# Reshaping a nanobody for a haloarchaeal mannose-1-phosphate guanylyltransferase

The target is mannose-1-phosphate guanylyltransferase (GDP) from Halobacteria, or possibly one domain of it.

Target sequence: MTHVPITELLEELEATDAHHREALETESMTVEVGRYPSASAAPKNPHNEDELYYVLSGRGKLRVGDETHDIEGGDLVYVEPEMEHDFFAIEEEITVLIVFGSAVDPTSYGIRESAEHTSE

The site combines a loop running from Ser38 to Lys44 with strands carrying Arg59, Lys61, Arg63, Asp86 and Phe88, so it offers charges, an aromatic ring and loop backbone. The binder is a 118-residue nanobody, numbered sequentially rather than by an antibody scheme.

Starting binder: QVQLQESGGGLVQAGGSLRLSCAASGSNIADQDNGWYRQAPGKEREFVAAILVNGSTYYADSVKGRFTISRDNAKNTVYLQMNSLKPEDTAVYYCAVYDVGEDAEIYWGQGTQVTVSS

Computed backbone of the complex, before any changes:
């Protein structure tokens, strides 16, 4: 699946009062959507994947290790593996896109002369 | 099981002060993050203040400079000092304990009514 209507997933979460839903999964990453109402707390359990939060909407705080960050829509937060983290002091319901990734050696795309042209 | 009982609410004129208390049993507040929330009629429950295990405090923008959260570990009690009260502060106030286990939950007290008249 290459196209996921995130707005529809968020509507489903709200309609069912659920907090998380997987949007897609590939060999190297998992993408979820999440919602954290003002009167909620997120788990603090560490994990072994790299994690990105892209904040779609809301306001509150995110604790990552010993640091605390103000969070609002449009923010990107990286959480390195095994780092404790949680959302707290949520003033407006937070909705997020969540990406979990595995550590994989990036393939450098070096400049090379094309030796072949493919046409249909 | 964690049990929380709020007290100290009441009717007060604008500009006045109240101190809310939350007596905890079944847990040690020194080992948990604690908070205060409020719910006005027709609105969702909203965050007011938090005090973390390490002693750090956080406040909603609407109450910064007017409200102070604190705790007395010997009495197993969390407090909310509310100064310069406004009619917009009228709500039922709830004490909260954040459970940080595998299933994150907030444990709530029964609530105490605060009414601020103009």

All structures and binding outcomes here are computed predictions, not assay results. Each variant is built on the best design so far, called the template, and compared with it. Changes are always to the binder, and target residues are marked as such.

## Asp33 to Ser, Tyr59 to Phe, Gly101 to Arg, Ile106 to Met

Asp33 in CDR1 forms a salt bridge with target Arg63, and Tyr59 in CDR2 grazes target Glu91. In CDR3, Gly101 has no steady partner, while Ile106 rests on target Ser40 and Ala41. How do these changes affect the predicted favourability of binding?

It drops sharply, and the template stays. No reliable pose emerges. Losing the salt bridge is a plausible cause, but four simultaneous changes leave that open.

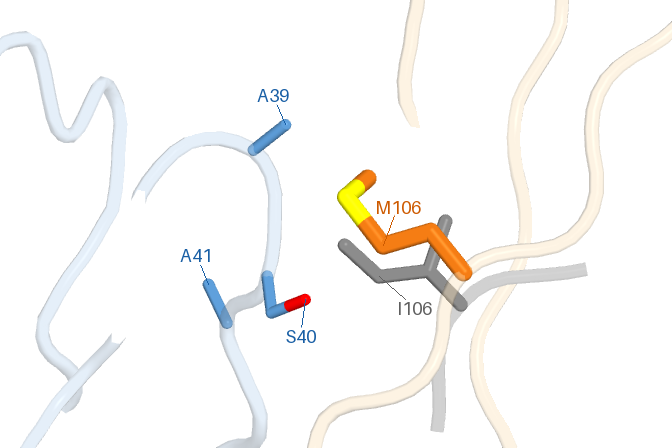
Ile106 to Met near target Ala39, Ser40 and Ala41, with the old side chain gray, the new one orange and target residues blue. Each close-up shows one of several predicted models, with close polar atoms joined by dashes; a bond that most other predictions lack is treated as absent in the text.

## Ala104 to Gly

Ala104 in CDR3 sits against target Pro43. Is removing its methyl group harmful or helpful to the modelled complex?

Neither, and the template keeps alanine. Gly104 only brushes target Ala41, which suggests that the small contact with the proline contributes little.

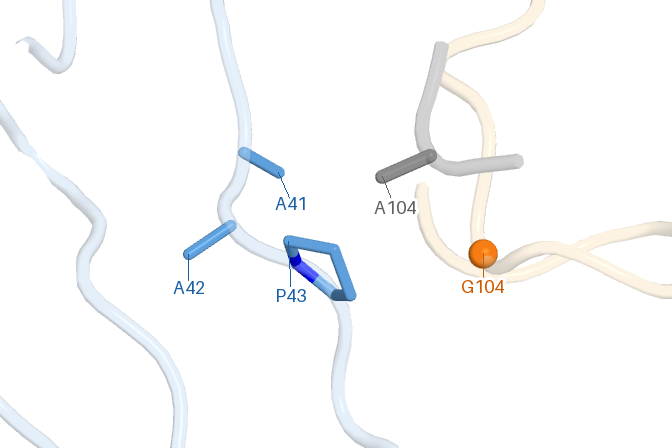
Ala104 to Gly beside target Ala41, Ala42 and Pro43.

## Asp33 to Ser

Here the aspartate that pairs with target Arg63 is changed alone. Does serine make the predicted association less stable?

Yes, far less, so Asp33 stays. The variant has no dependable pose. Serine is shorter and uncharged, so the likely loss is the charge pairing with the arginine. This change alone could account for the first variant's result.

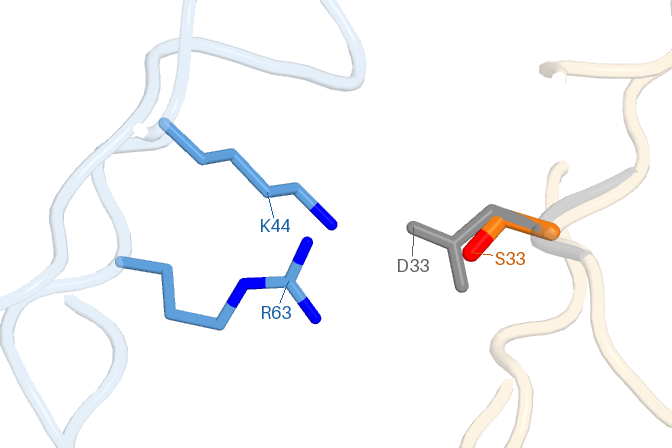
Asp33 to Ser, overlaid on the template's pose, with target Lys44 and Arg63.

## Tyr58 to Leu, Tyr98 to Thr, Glu102 to Asn, Ile106 to Met

Tyr58 in CDR2 lies against target Lys61, Thr68 and Phe88. In CDR3, Tyr98 lacks a steady contact, Glu102 skims target Asn45, and Ile106 meets target Ser40 and Ala41. Is this set a help, a hindrance or neither for predicted binding?

A major hindrance, and it is dropped. The binder cannot be placed with confidence. Leucine may cover less surface than the broad ring of Tyr58, though the other changes could also be responsible.

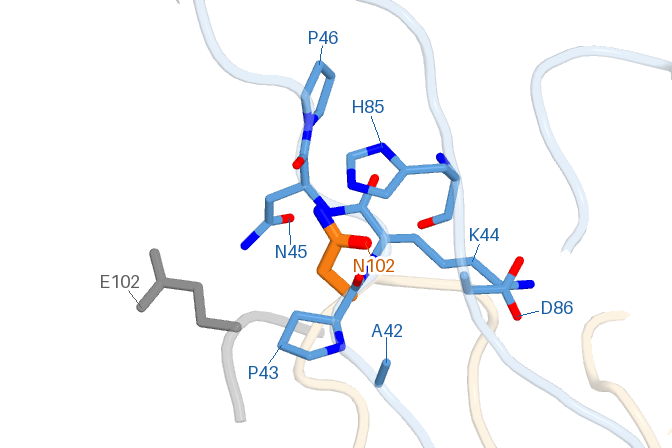
Glu102 to Asn, overlaid on the template's pose, near target Lys44, Asn45 and Pro46.

## Asp33 to Trp, Tyr58 to Arg, Ala104 to Tyr, Ile106 to Leu

All four original residues touch the target: Asp33 at its Arg63, Tyr58 at its Lys61, Thr68 and Phe88, and Ala104 and Ile106 along its loop. Is the effect on predicted affinity positive, negative or null?

Strongly negative, with no trustworthy pose, so the template stands. Tryptophan cannot form the salt bridge, and Arg58 would bring positive charge near target Lys61. Either could contribute.

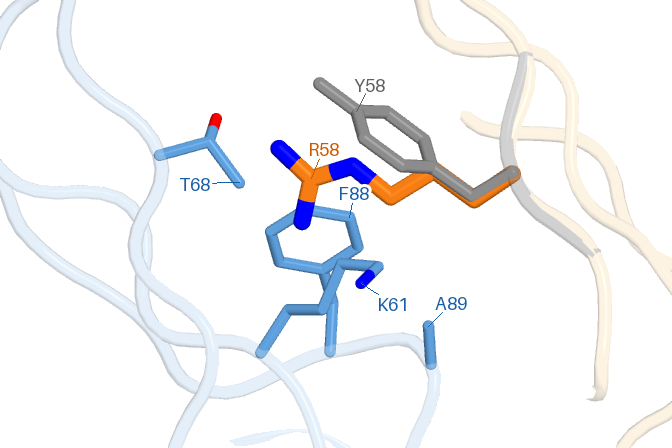
Tyr58 to Arg, overlaid on the template's pose, with target Lys61, Thr68 and Phe88.

## Asp33 to Arg, Leu52 to Gln, Gly101 to Asn, Ala104 to Pro

Asp33 pairs with target Arg63, Leu52 in CDR2 leans on target Phe88, and Ala104 touches target Pro43. Gly101 has no regular partner. What happens to the computed favourability of binding?

It falls steeply, and the variant is set aside without a credible pose. Arg33 would face another arginine, and Gln52 would put a polar amide against a hydrophobic ring. Both are suspects, but neither is isolated.

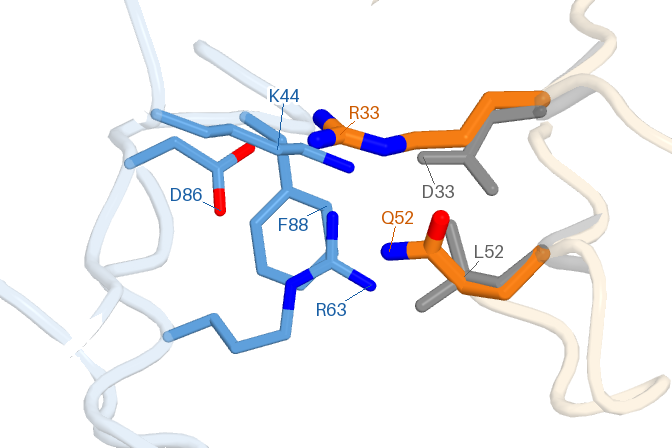
Asp33 to Arg and Leu52 to Gln, overlaid on the template's pose, with target Arg63, Asp86 and Phe88.

## Tyr59 to Glu

Tyr59 lies at the edge of the interface, just reaching target Glu91. Is glutamate harmful or helpful to the predicted complex?

Helpful, and this variant becomes the template. Glu59 makes the same glancing contact with target Glu91, so the contacts do not explain the gain.

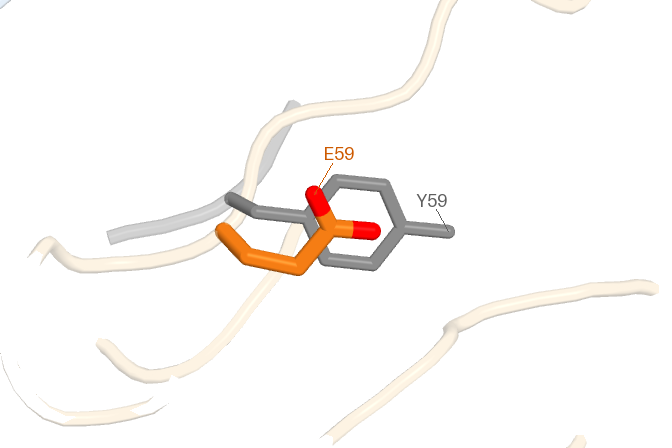
Tyr59 to Glu, with no target residue close enough to be drawn.

## Leu52 to Phe, Val100 to Ser, Gly101 to Asp, Ile106 to Ala

Leu52 rests on target Phe88, and Ile106 on target Ser40 and Ala41. Val100 in CDR3 lightly touches target Lys44, Arg63 and Asp86, while Gly101 grazes that same lysine. Do these changes make the modelled association less stable?

Yes, much less, and none is kept. No clear pose is found. Extra bulk at 52 or lost packing at 106 might be responsible.

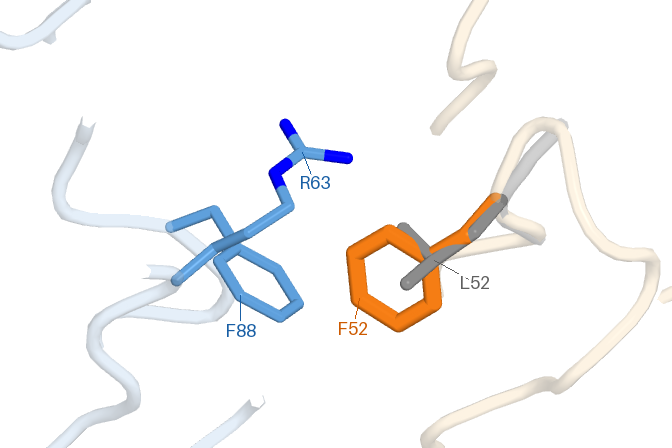
Leu52 to Phe, overlaid on the template's pose, with target Arg63 and Phe88.

## Tyr98 to Lys

Tyr98 makes no lasting contact with the target. Is lysine a help, a hindrance or neither for predicted binding?

Neither, really, so the template is unchanged. Lys98 forms a salt bridge with target Asp86 but also approaches the positive target Arg63. Elsewhere, the binder's framework Glu44 comes near target Glu93. These like-charge encounters may offset the new attraction.

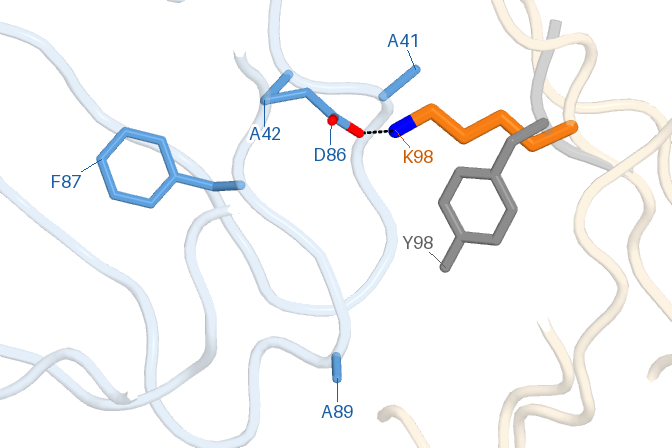
Tyr98 to Lys with target Ala41, Ala42, Asp86 and Phe87.

## Leu52 to Phe

This time the leucine against target Phe88 is changed alone. Is the effect of an aromatic ring on predicted affinity positive, negative or null?

Very negative, and Leu52 stays. Phe52 contacts target Arg63, Asp86 and Phe88, but the whole binder shifts. Its Phe47, Tyr98 and Val100 gain packing on target Phe88, Ala41 and Pro43, respectively.

In exchange, Asp33 loses its salt bridge to target Arg63, framework Asp61 loses its bridge to target Arg59, and Phe47 loses its backbone hydrogen bond to target Ser38. The ring seems too large for the original fit, and the added packing apparently cannot replace those polar anchors.

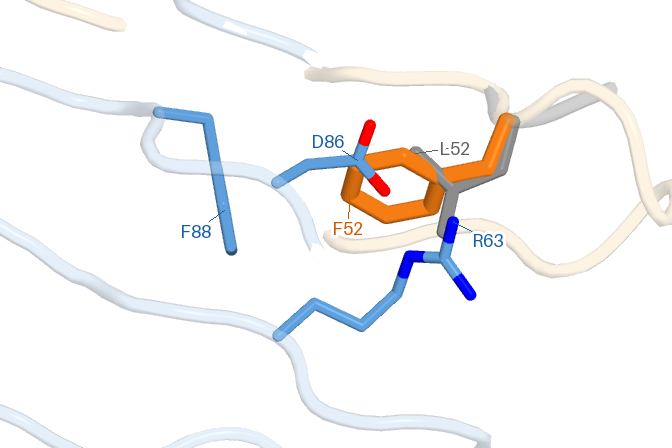
Leu52 to Phe, with the template overlaid on the variant's pose, beside target Arg63, Asp86 and Phe88.

## Asp33 to Asn, Leu52 to Tyr, Val100 to Asp, Glu105 to Thr

Asp33 and Leu52 engage target Arg63 and Phe88. Val100 skims target Lys44, Arg63 and Asp86, and Glu105 in CDR3 just reaches target Ala41. How does the predicted favourability of binding respond?

It goes far down, leaving no reliable pose, and the template holds. The set removes the charge at 33 and puts a ring at 52, echoing two single changes that were each costly.

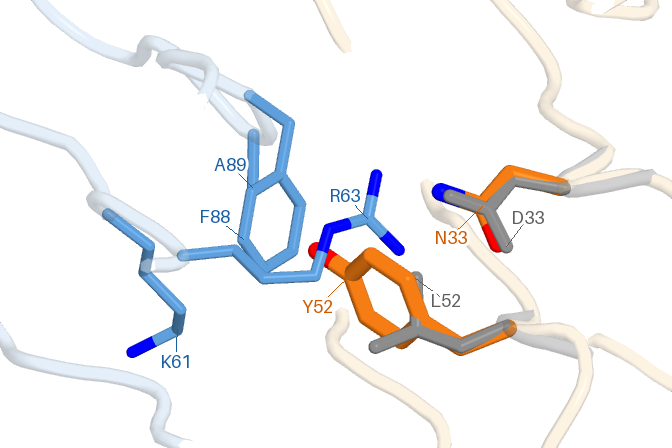
Asp33 to Asn and Leu52 to Tyr, overlaid on the template's pose, with target Lys61, Arg63 and Phe88.

## Asn28 to Pro

Asn28 in CDR1 has no steady target contact. Is proline harmful or helpful to the computed complex?

Roughly neutral, and it is not carried forward. Pro28 also stays clear of the target, and any stiffening of the loop brings no evident benefit.

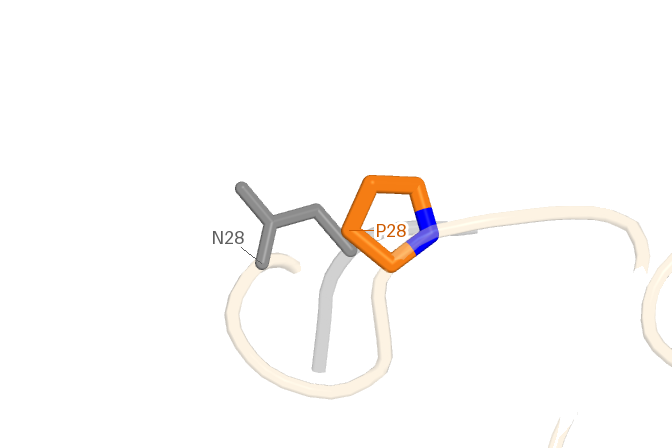
Asn28 to Pro, with no target residue near enough to be drawn.

## Glu59 to Tyr, Tyr98 to Lys, Glu102 to Gly, Ala104 to Gly

Glu59 brushes target Glu91 and Ala104 rests on target Pro43, while Tyr98 and Glu102 have no consistent partners. Does this combination make the predicted association less stable?

Yes, by a wide margin, so it is discarded. No convincing pose appears, although Lys98 and Gly104 were each tolerated alone. Undoing the gain at 59 while adding two glycines that may loosen CDR3 could be too much at once.

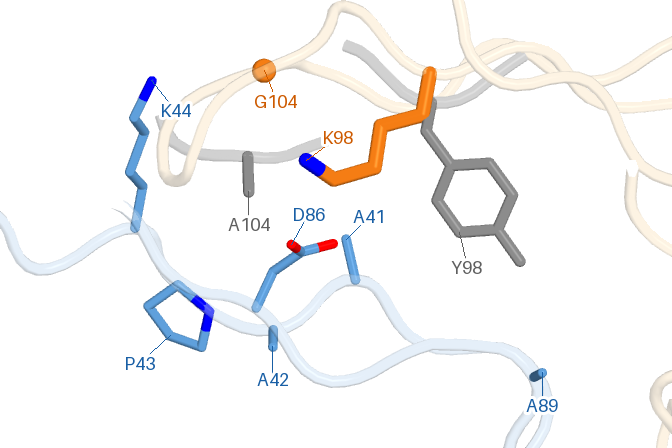
Tyr98 to Lys and Ala104 to Gly, overlaid on the template's pose, with target Ala42, Pro43 and Asp86.

## Asp33 to Pro, Leu52 to Asn, Tyr58 to Asp, Ile106 to Lys

Asp33 bridges to target Arg63, Leu52 and Tyr58 share target Phe88, and Ile106 lies on target Ser40 and Ala41. Are the changes a help, a hindrance or neither for modelled binding?

A severe hindrance, and the template remains. The binder finds no dependable placement, perhaps because the salt bridge disappears while three packing residues become small or charged polar ones.

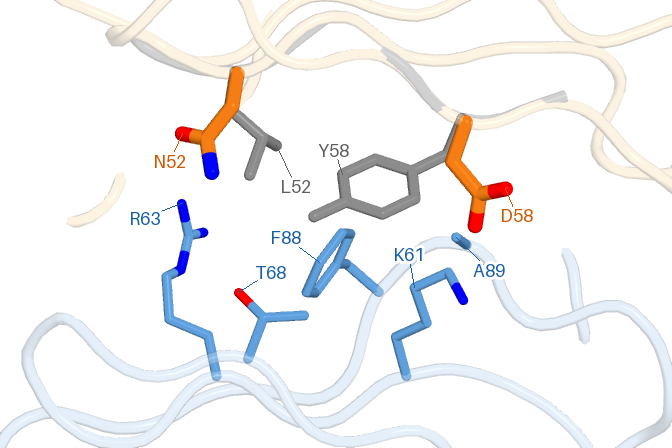
Tyr58 to Asp and Leu52 to Asn, overlaid on the template's pose, with target Lys61, Thr68 and Phe88.

## Gln32 to Tyr, Val53 to Pro, Tyr98 to Arg, Val100 to Tyr

Gln32 in CDR1, Val53 in CDR2 and Tyr98 make no steady contacts, and Val100 only grazes target Lys44, Arg63 and Asp86. Is the effect on predicted affinity positive, negative or null?

Positive, and all four enter the template. Arg98 forms a salt bridge with target Asp86, hydrogen bonds to the backbone of target Ser40 and Phe87, and lies against target Phe88, though it is also near the like-charged target Arg63. Tyr100 packs against target Ala42 and Arg63 and hydrogen bonds to that arginine.

Tyr32 and Pro53 make no steady contacts. The CDR3 pair is therefore the likelier source of the gain, but no single change can be credited.

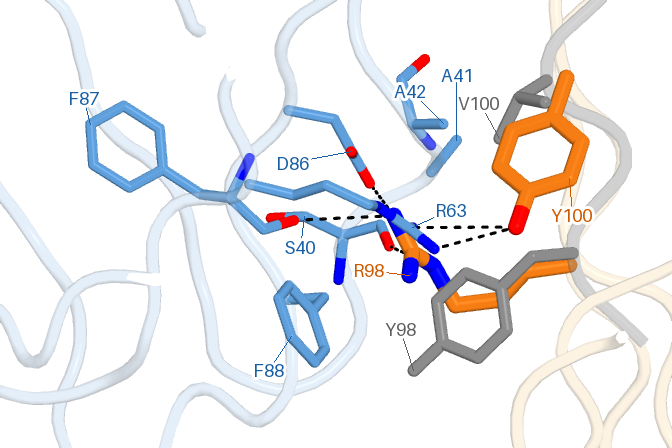
Tyr98 to Arg and Val100 to Tyr with target Ser40, Ala42, Arg63, Asp86, Phe87 and Phe88.

## Arg98 to Lys, Gly101 to Tyr, Asp103 to Thr, Ala104 to Gly

Arg98 holds the contacts just described, including its bridge to target Asp86. Further along CDR3, Gly101 skims target Lys44, Asp103 has no steady partner, and Ala104 now rests on target Ala42. What do these changes do to the predicted favourability of binding?

It goes up, and this variant becomes the template. Lys98 keeps the links to target Asp86 and Phe87, gives up those to target Ser40 and Phe88, and no longer crowds target Arg63. Tyr101 hydrogen bonds to target Asp66, Thr103 pairs backbone to backbone with target Lys44, and Gly104 lightly touches the target's loop.

Tyr100 trades its hydrogen bond to target Arg63 for a backbone bond to target Lys44 and bonds to the backbone of target Gly65 and Glu84. CDR3 appears to settle into a better fit through the combined changes.

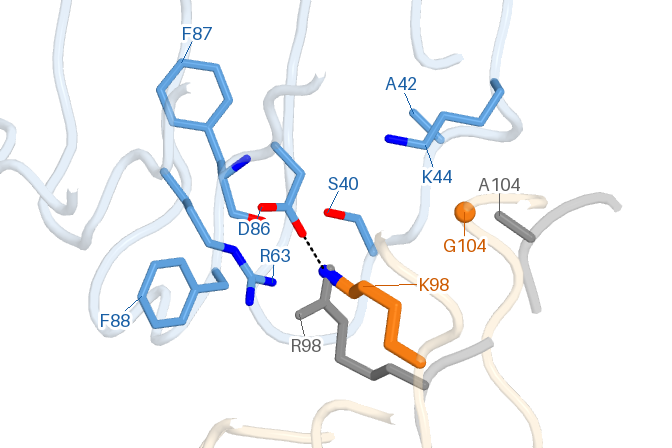
Arg98 to Lys and Ala104 to Gly with target Ala42, Lys44, Arg63, Asp86 and Phe87.

## Glu102 to Gly

Glu102 makes only slight contact with target Lys44. Is glycine harmful or helpful to the predicted complex?

Neither, so Glu102 stays. Gly102 keeps the same faint contact, suggesting that the acidic side chain adds little here.

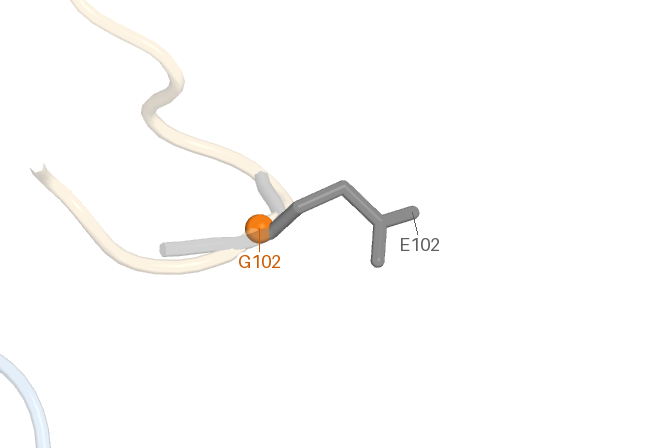
Glu102 to Gly, with no target residue close enough to be drawn.

## The resulting design

The best design carries Gln32 to Tyr, Val53 to Pro, Tyr59 to Glu, Tyr98 to Lys, Val100 to Tyr, Gly101 to Tyr, Asp103 to Thr and Ala104 to Gly. It is predicted to bind far better than the start, with moderate confidence in the modelled interface.

Final binder: QVQLQESGGGLVQAGGSLRLSCAASGSNIADYDNGWYRQAPGKEREFVAAILPNGSTYEADSVKGRFTISRDNAKNTVYLQMNSLKPEDTAVYYCAVKDYYETGEIYWGQGTQVTVSS

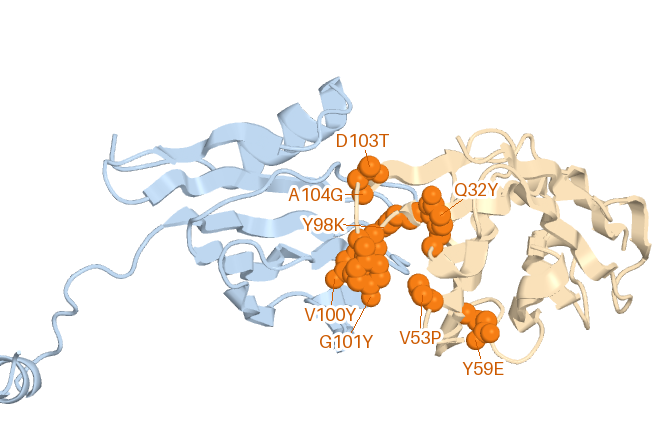
The final complex, with the target pale blue, the binder pale orange and side chains that differ from the start as orange spheres.

## What this target wants

The predictions favor an acid at binder position 33, facing target Arg63, and a medium-sized aliphatic residue at 52, against target Phe88. Tyr58 and Ile106 also look worth keeping, though they were only changed in groups. The untested framework supplies further contacts: Tyr37, Arg45 and Trp108 surround target Ala39, Phe47 bonds to target Ser38, and Asp61 pairs with target Arg59.

In CDR3, the predictions favor a basic residue at 98 reaching target Asp86, together with tyrosines at 100 and 101 and backbone hydrogen bonds to target Lys44. Lysine at 98 alone is not enough. Glutamate at 59 is also favored, for reasons the contacts do not reveal.

The main things to avoid, according to these models, are removing the charge at 33 and putting an aromatic ring at 52. Extra packing appears to be a poor trade when it costs the salt bridges that hold the binder in place.